Fitting a helical minibinder to a Desulfobotulus phasin

How does a small protein cover a long, oily stretch of helix that also carries polar groups? That is the problem posed by this site on a phasin from Desulfobotulus, where leucine, isoleucine and phenylalanine lie among glutamine, asparagine and threonine. Every structure and binding outcome here comes from computation, not experiment.

The target sequence is: MEPKIIAKQILDFQKTLLNNFYTTHAAVQDQGEKITRQILDPLPQVPQQTKDLVHNWITTVRQGQEKVKKFQDESLNRMERFIQETPQN

The starting binder is: DLDEVEDEIKELEDKIEDEDEDDLDELLELFYKIQQKIKKENKKLVKEAKKSKDLDDYIKVIKSFNKFSKVLDPFFDLVLEVVFLVIKKNENN

The predicted pose of the binder on its target:
Amino acid sequence: MEPKIIAKQILDFQKTLLNNFYTTHAAVQDQGEKITRQILDPLPQVPQQTKDLVHNWITTVRQGQEKVKKFQDESLNRMERFIQETPQN
Amino acid sequence: DLDEVEDEIKELEDKIEDEDEDDLDELLELFYKIQQKIKKENKKLVKEAKKSKDLDDYIKVIKSFNKFSKVLDPFFDLVLEVVFLVIKKNENN
């Protein structure tokens, strides 16, 4: 199998794996937000400031992960372009 | 099993460093094996997260996700090295 084709297959697998990882992260964050709304938010003994802090933390982590994903996607796309432009000999 | 995946990632790292063109097929086979195990662990984690129903369950999910993420970081770094190794291999070898 040609090295260029093998390299492209590896990058395609990595893109899929990266998407699966961030989908997993999103699912974990969605469940964390759901549990926070269902369990923490109704507790009258927990100050509202604490509830707000937890929600802001969840949002901050999600936004940070989205930025990391964007950077990694762009890096893989640059590598794929480099492979496509590289001579086969 | 994340412990197995972590061991296999270390094995992959060692194969990349020792670089032998006769071993490229074995290196790629190990790489694809690790990838399949990571996909299975992703699905398992999503299922466990959706089943969590209280803070204690969710804390266990977060701990499992953090362990998974730490195991994966070196693997994601190695992917580019595997790609470069494949590209550097000329057809005349």

The binder lays its second and third helices along the target. Each mutant is made from, and compared with, the template, meaning the best design so far.

Binder Ile62, in the third helix, only grazes target Val28. If my budget covers only mutants predicted to bind better, does I62A qualify?

It doesn't; predicted binding is flat, and the template stays. Ala62 finds no steady partner. Elsewhere, binder Phe76 gains packing on target Gln72 and Leu76, while binder Tyr58 loses a hydrogen bond. The isoleucine apparently contributes little.

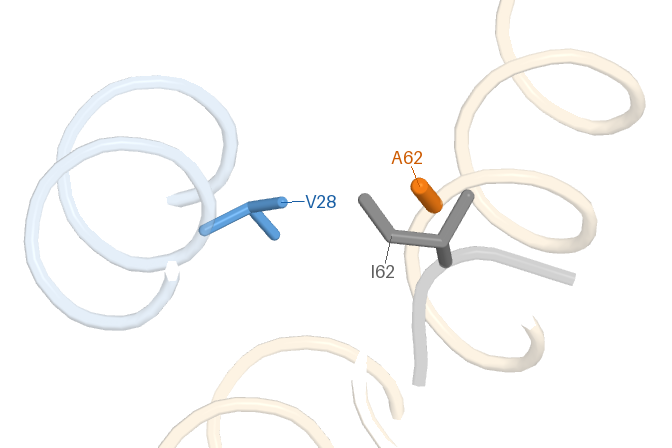
I62A beside target Val28, with the old side chain gray, the new one orange and target residues blue. Only one of the repeated predictions is pictured each time, with dashes for its possible hydrogen bonds; the text counts only contacts that most of the models share.

In the binder's second helix, Leu28 brushes target Ile6 and Ile10, and Ile38 rests against target Leu17. Is L28M/I38V predicted to bind worse than the template?

Yes, it is worse, and the pair is dropped. The mutant cannot be placed reliably on the target, so its contacts are unknown. Shorter valine might loosen the fit against Leu17, but either substitution could be responsible.

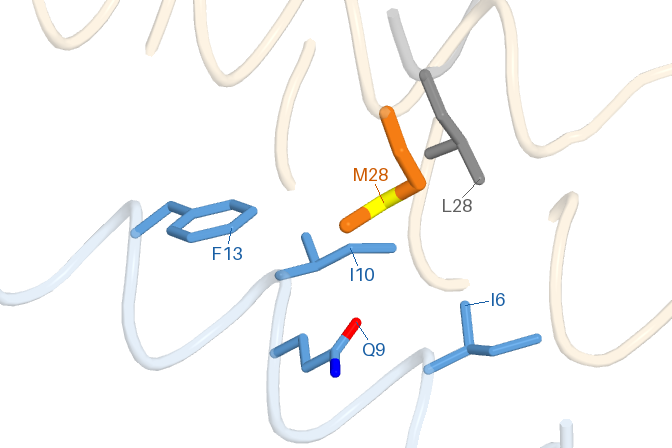
L28M with target Ile6, Gln9, Ile10 and Phe13.

Binder Val83, in the third helix, nestles among target Ile10, Leu11, Met79 and Ile83. What does V83I do to modelled binding?

Essentially nothing, so valine stays. The new isoleucine keeps only target Ile10, and binder Ile87 loses target Ile83. The extra carbon seems to rearrange the packing without improving it.

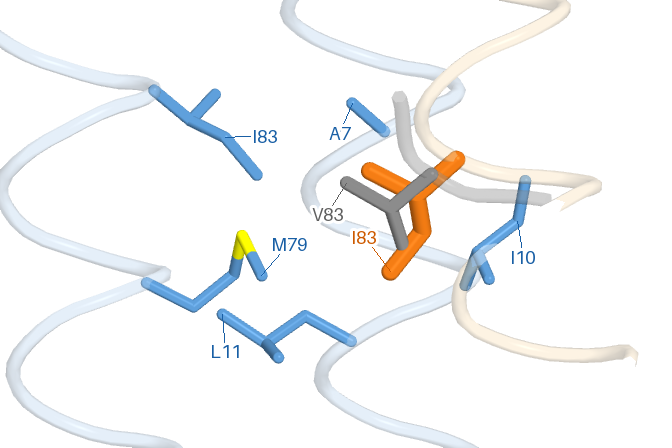
V83I among target Ala7, Ile10, Leu11, Met79 and Ile83.

Early in the third helix, binder Tyr58 hydrogen-bonds to the backbone of target Val28 and lies against Val28, Gln31, Gly32 and Ile35. Does Y58Q earn a place in the budget?

No; computed binding is level. Gln58 retains the hydrogen bond and the contacts with Gly32 and Ile35, which may explain why the ring is dispensable.

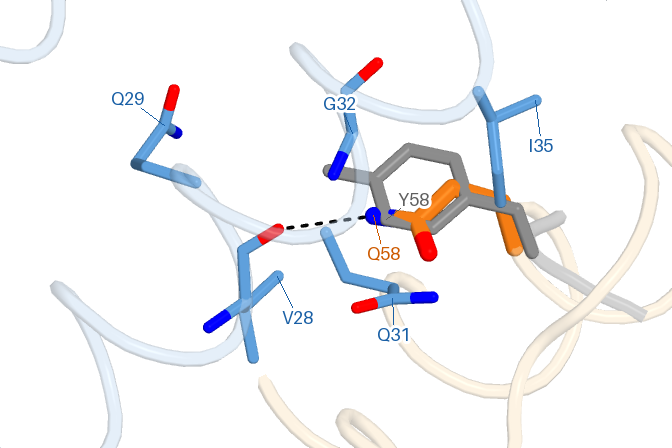
Y58Q with target Val28, Gln31, Gly32 and Ile35.

Near the binder's C-terminus, Glu91 just reaches target Gln88. Is E91D expected to bind more weakly?

No, it is equivalent, and the template stands. Aspartate keeps the charge but has no lasting target contact, suggesting that little depends on this peripheral side chain.

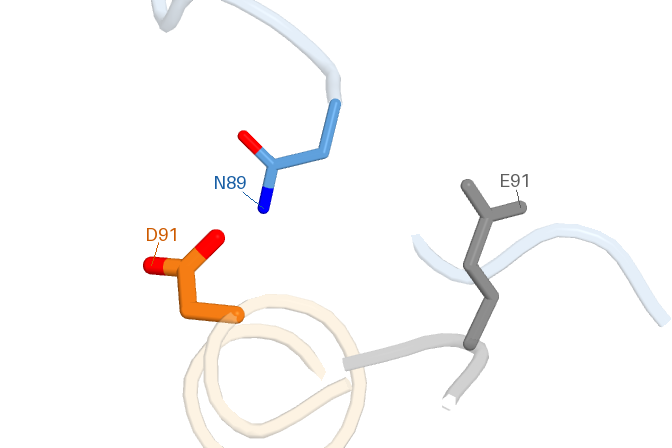
E91D near target Asn89, with the old binder laid onto the new pose.

Late in the third helix, binder Phe84 leans on target Met79, and binder Val86 on target Pro3 and Ile6. What consequence does F84D/V86A have?

Predicted binding becomes weaker, and neither substitution is kept. No trustworthy structure emerges. A charge beside methionine and a smaller side chain at 86 could each undermine hydrophobic packing, but their effects are not separated.

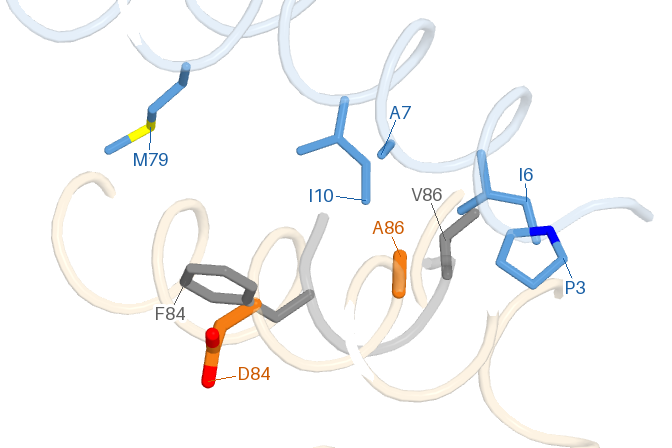
F84D/V86A with target Pro3, Ile6, Ala7, Ile10 and Met79.

Binder Leu28 has only glancing contact with target Ile6 and Ile10. Does L28A qualify as an improvement?

It doesn't; modelled binding is flat. Alanine still skims both residues, and a new hydrogen bond from binder Gln35 to target Gln14 brings no net benefit. Leucine's bulk seems unnecessary here.

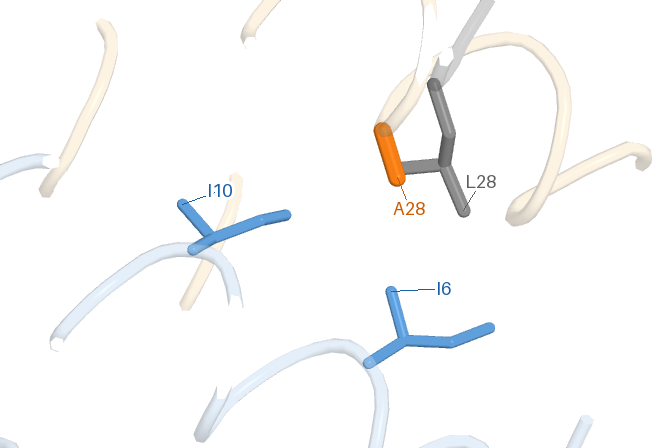
L28A beside target Ile6 and Ile10.

Along the second helix, binder Lys39 brushes target Leu17 and Asn20, and binder Lys50 brushes target Gln31. Is K39T/K50Y predicted to be the poorer binder?

No, it matches the template, which stays. Thr39 makes the same faint contacts, while Tyr50 settles on target Ala27. That small patch probably buries too little to matter.

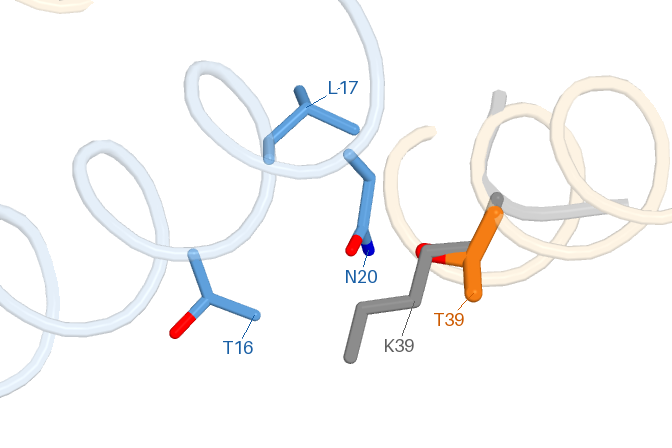
K39T with target Thr16, Leu17 and Asn20.

In the third helix, binder Phe76 covers target Gln14, Leu17 and Phe21, and binder Ile87 meets target Ile83. How does F76H/I87M affect binding?

Predicted binding becomes stronger, and this mutant is the new template. His76 hydrogen-bonds to target Gln14 and touches Leu18, while Met87 spreads across target Pro3, Lys4, Ala7, Ile83 and Thr86. Histidine offers the glutamine amide a polar partner, which phenylalanine cannot, and flexible methionine reaches residues from both ends of the target chain. Either or both may explain the gain.

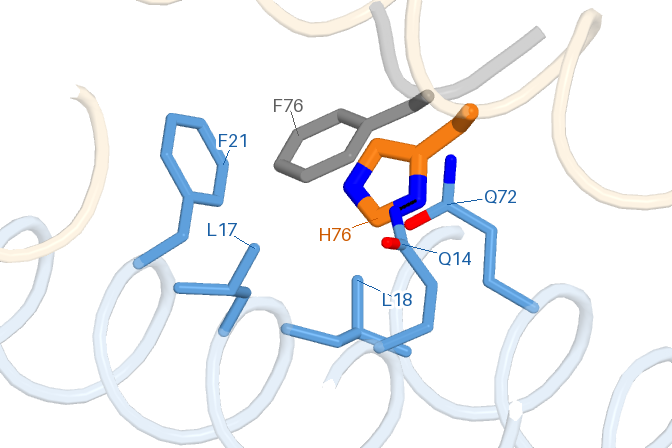
F76H with target Gln14, Leu17, Leu18, Phe21 and Gln72.

Binder Asp54, in the loop between the contacting helices, grazes target Ile35 and Ile39. Is D54S worth a share of the budget?

No; computed binding holds steady. Serine is just as loosely engaged, and binder Met87 loses target Pro3. The charge probably sits too far out to carry much penalty.

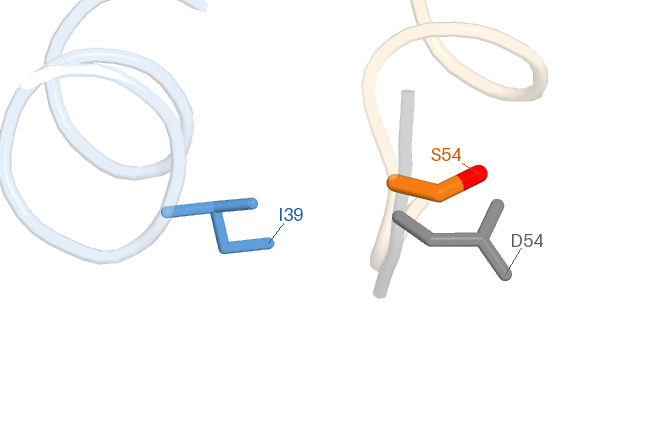
D54S near target Ile39.

Binder Val79, one turn from His76, presses against target Gln14. Is V79T expected to bind worse than the template?

No, it is better, and Thr79 is carried forward. Threonine keeps the packing and adds a hydrogen bond to Gln14, although binder Gln35 loses target Leu17. Threonine has nearly valine's shape, so the likely benefit is a hydroxyl in place of a methyl beside the target's amide.

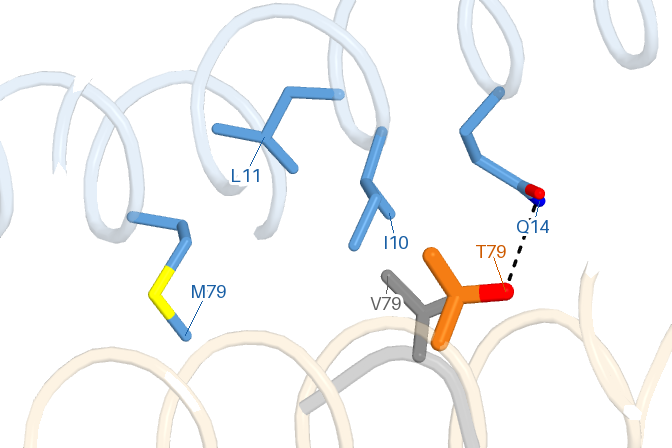
V79T with target Ile10, Leu11, Gln14 and Met79.

Midway along the third helix, binder Leu72 rests on target Phe21, and binder Asp73 skims target Val68 and Gln72. What follows from L72A/D73S?

Modelled binding is unchanged, as is the template. Ala72 hardly reaches Phe21, and Ser73 has no steady partner. Binder Gln35 regains target Leu17, perhaps offsetting the lost packing.

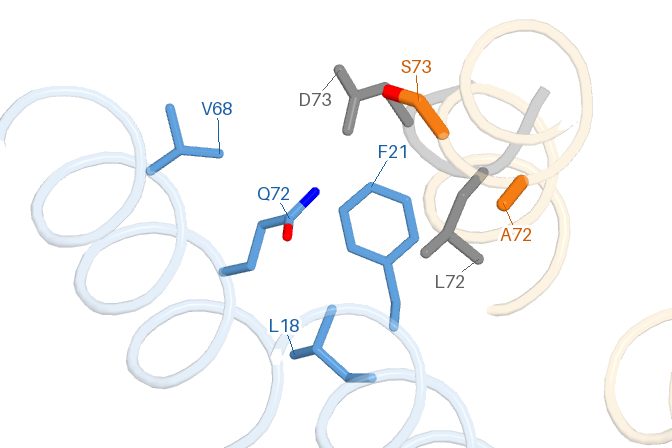
L72A/D73S with target Leu18, Phe21, Val68 and Gln72.

Binder Phe84 now contacts target Met79 and Phe82, and binder Asn90 contacts target Pro3. Does F84A/N90V make the cut?

It doesn't; predicted binding is flat. Ala84 loses the ring's contacts, Val90 stays against Pro3, and binder Gln35 again picks up target Leu17. The ring appears expendable here, hinting that F84D/V86A suffers from the added charge or the smaller residue at 86.

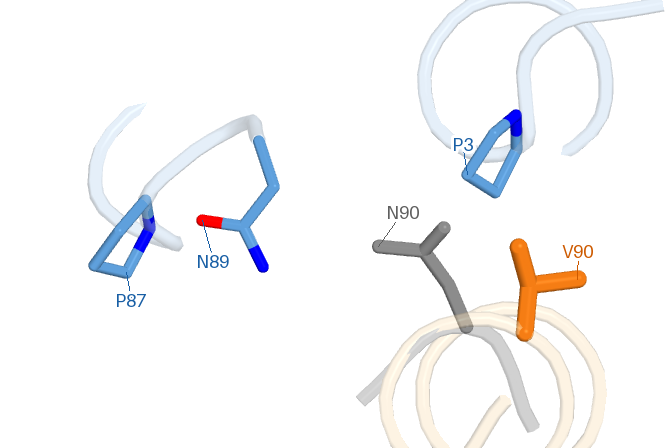
N90V with target Pro3, Pro87 and Asn89.

Binder Tyr58 still bonds to the backbone of target Val28 and covers the patch running to Ile35, while binder Asp73 just reaches target Val68 and Gln72. Is Y58H/D73N computed to bind less well?

No, it binds better in the model and becomes the template. His58 gives up the hydrogen bond and target Gln31 but keeps Val28, Gly32 and Ile35. Asn73 hydrogen-bonds to target Gln72. Elsewhere, binder Ile62 gains target Trp57, while binder Asn42 loses its hydrogen bonds to target Asn20 and Thr24. Asparagine can both donate and accept, which plausibly suits glutamine, but neither substitution is tested alone.

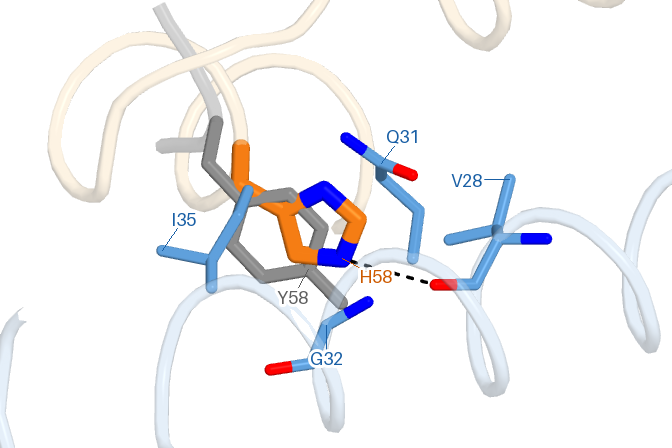
Y58H with target Val28, Gln31, Gly32 and Ile35.

Binder Ile38 sits against target Leu17, and binder Leu80, on the neighbouring helix, against target Met79. Does I38T/L80A deserve the budget?

It doesn't; predicted binding goes down. Thr38 scarcely reaches Leu17, whereas Ala80 still meets Met79, and new hydrogen bonds from binder Gln35 fail to compensate. Both mutants that shrink Ile38 fare worse, suggesting that its hydrophobic bulk matters, though each carries a second substitution.

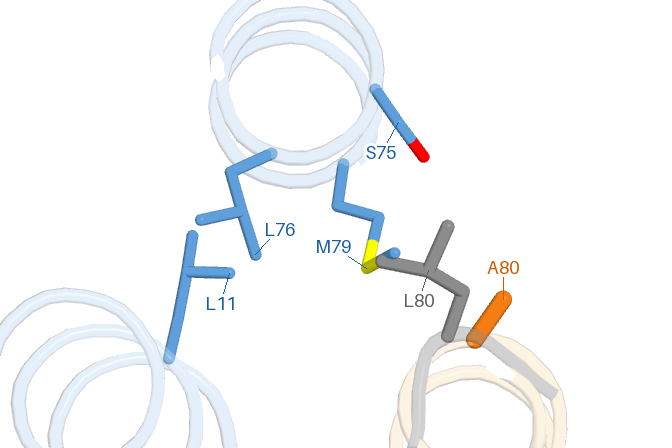
L80A with target Leu11, Ser75, Leu76 and Met79.

In the third helix, binder Leu55 touches target Ile35, and binder Phe68 touches target Phe21. Is L55V/F68L modelled as a weaker binder?

No, it is equivalent, and the template stays. Val55 only brushes target Ile35 and Ile39, but Leu68 holds on to Phe21, and binder Asn42 recovers its hydrogen bonds. An aliphatic side chain seems able to stand in for the ring at 68.

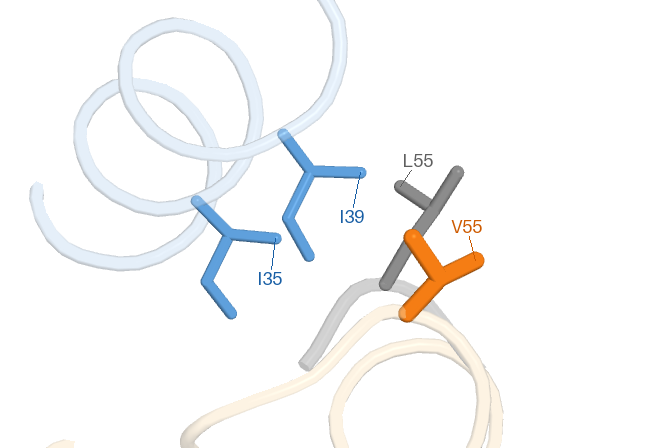
L55V beside target Ile35 and Ile39.

Binder Ile62 now lies against target Trp57. What consequence does I62M have?

Predicted binding strengthens, and the substitution is kept. Met62 packs against target Val28 instead. Binder Asn42 and Leu72 gain target Leu17, and binder Phe75 gains packing on target Gln14 as His76 loses it. Since alanine here makes no difference in the starting binder, the likely advantage is a long, unbranched side chain that lets the helices settle differently.

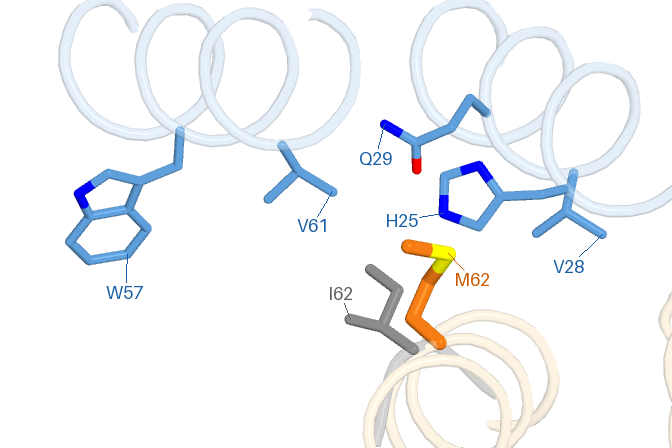
I62M with target His25, Val28, Gln29, Trp57 and Val61.

In the second helix, binder Tyr32 rests on target Ile10, and binder Gln35 on target Phe13. Is Y32N/Q35L predicted to bind worse than the template?

Yes, far worse, and it is discarded. Asn32 has no steady target contact, while Leu35 still meets Phe13. Losing tyrosine's cover over Ile10 is a plausible cause, but losing glutamine's polar tip may also contribute.

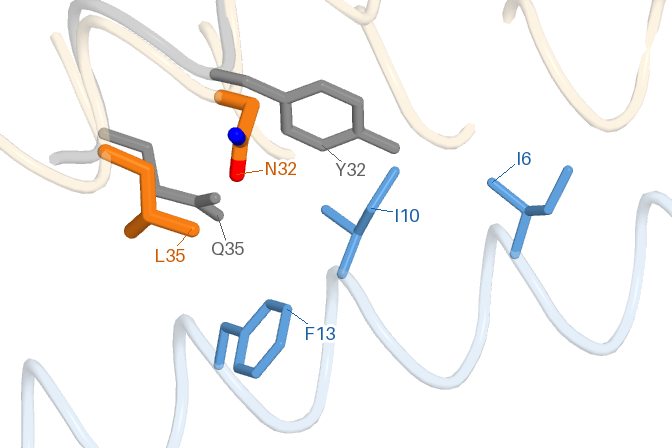
Y32N/Q35L with target Ile6, Ile10 and Phe13.

The best design overall carries Y58H/I62M/D73N/F76H/V79T/I87M. It is predicted to bind far better than the start, and its interface is modelled with confidence.

Its sequence is: DLDEVEDEIKELEDKIEDEDEDDLDELLELFYKIQQKIKKENKKLVKEAKKSKDLDDHIKVMKSFNKFSKVLNPFHDLTLEVVFLVMKKNENN

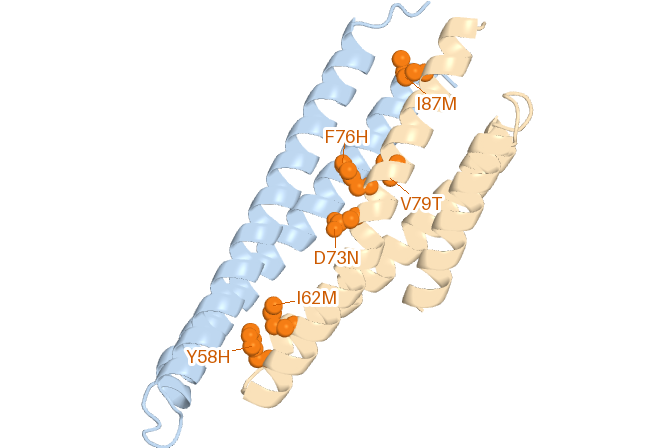
The whole final complex, with the target pale blue, the binder pale orange and side chains that differ from the start as orange spheres.

What, then, does this target want from a binder?

The predictions favor a long hydrophobic face. Binder Phe31, Tyr32 and Val83 cover target Ile10; binder Ile38, Leu72 and Phe75 meet target Leu17; and binder Phe65 and Phe68 meet target Phe21. Flexible methionine is favored at binder position 62, against target Val28, and is part of a favorable pair at 87. Phe31, Phe65 and Phe75 are never varied, so their importance rests on modelled contacts alone.

Within that face, the predictions favor polar partners for the target's glutamines. Binder Thr79 against target Gln14 is the clearest case. Binder His76, bonding to target Gln14 and Ser75, and binder Asn73, bonding to target Gln72, fit the theme, though each arrives with another substitution. Binder position 58 accepts tyrosine, glutamine or histidine over target Gly32 and Ile35.

The predictions disfavor replacing binder Tyr32 and Gln35 with asparagine and leucine most strongly. They also warn against shrinking Ile38 and against combining a charge at 84 with a smaller residue at 86, all on the evidence of paired substitutions. Trimming the binder's fringe at 28, 54 or 91 offers no predicted gain.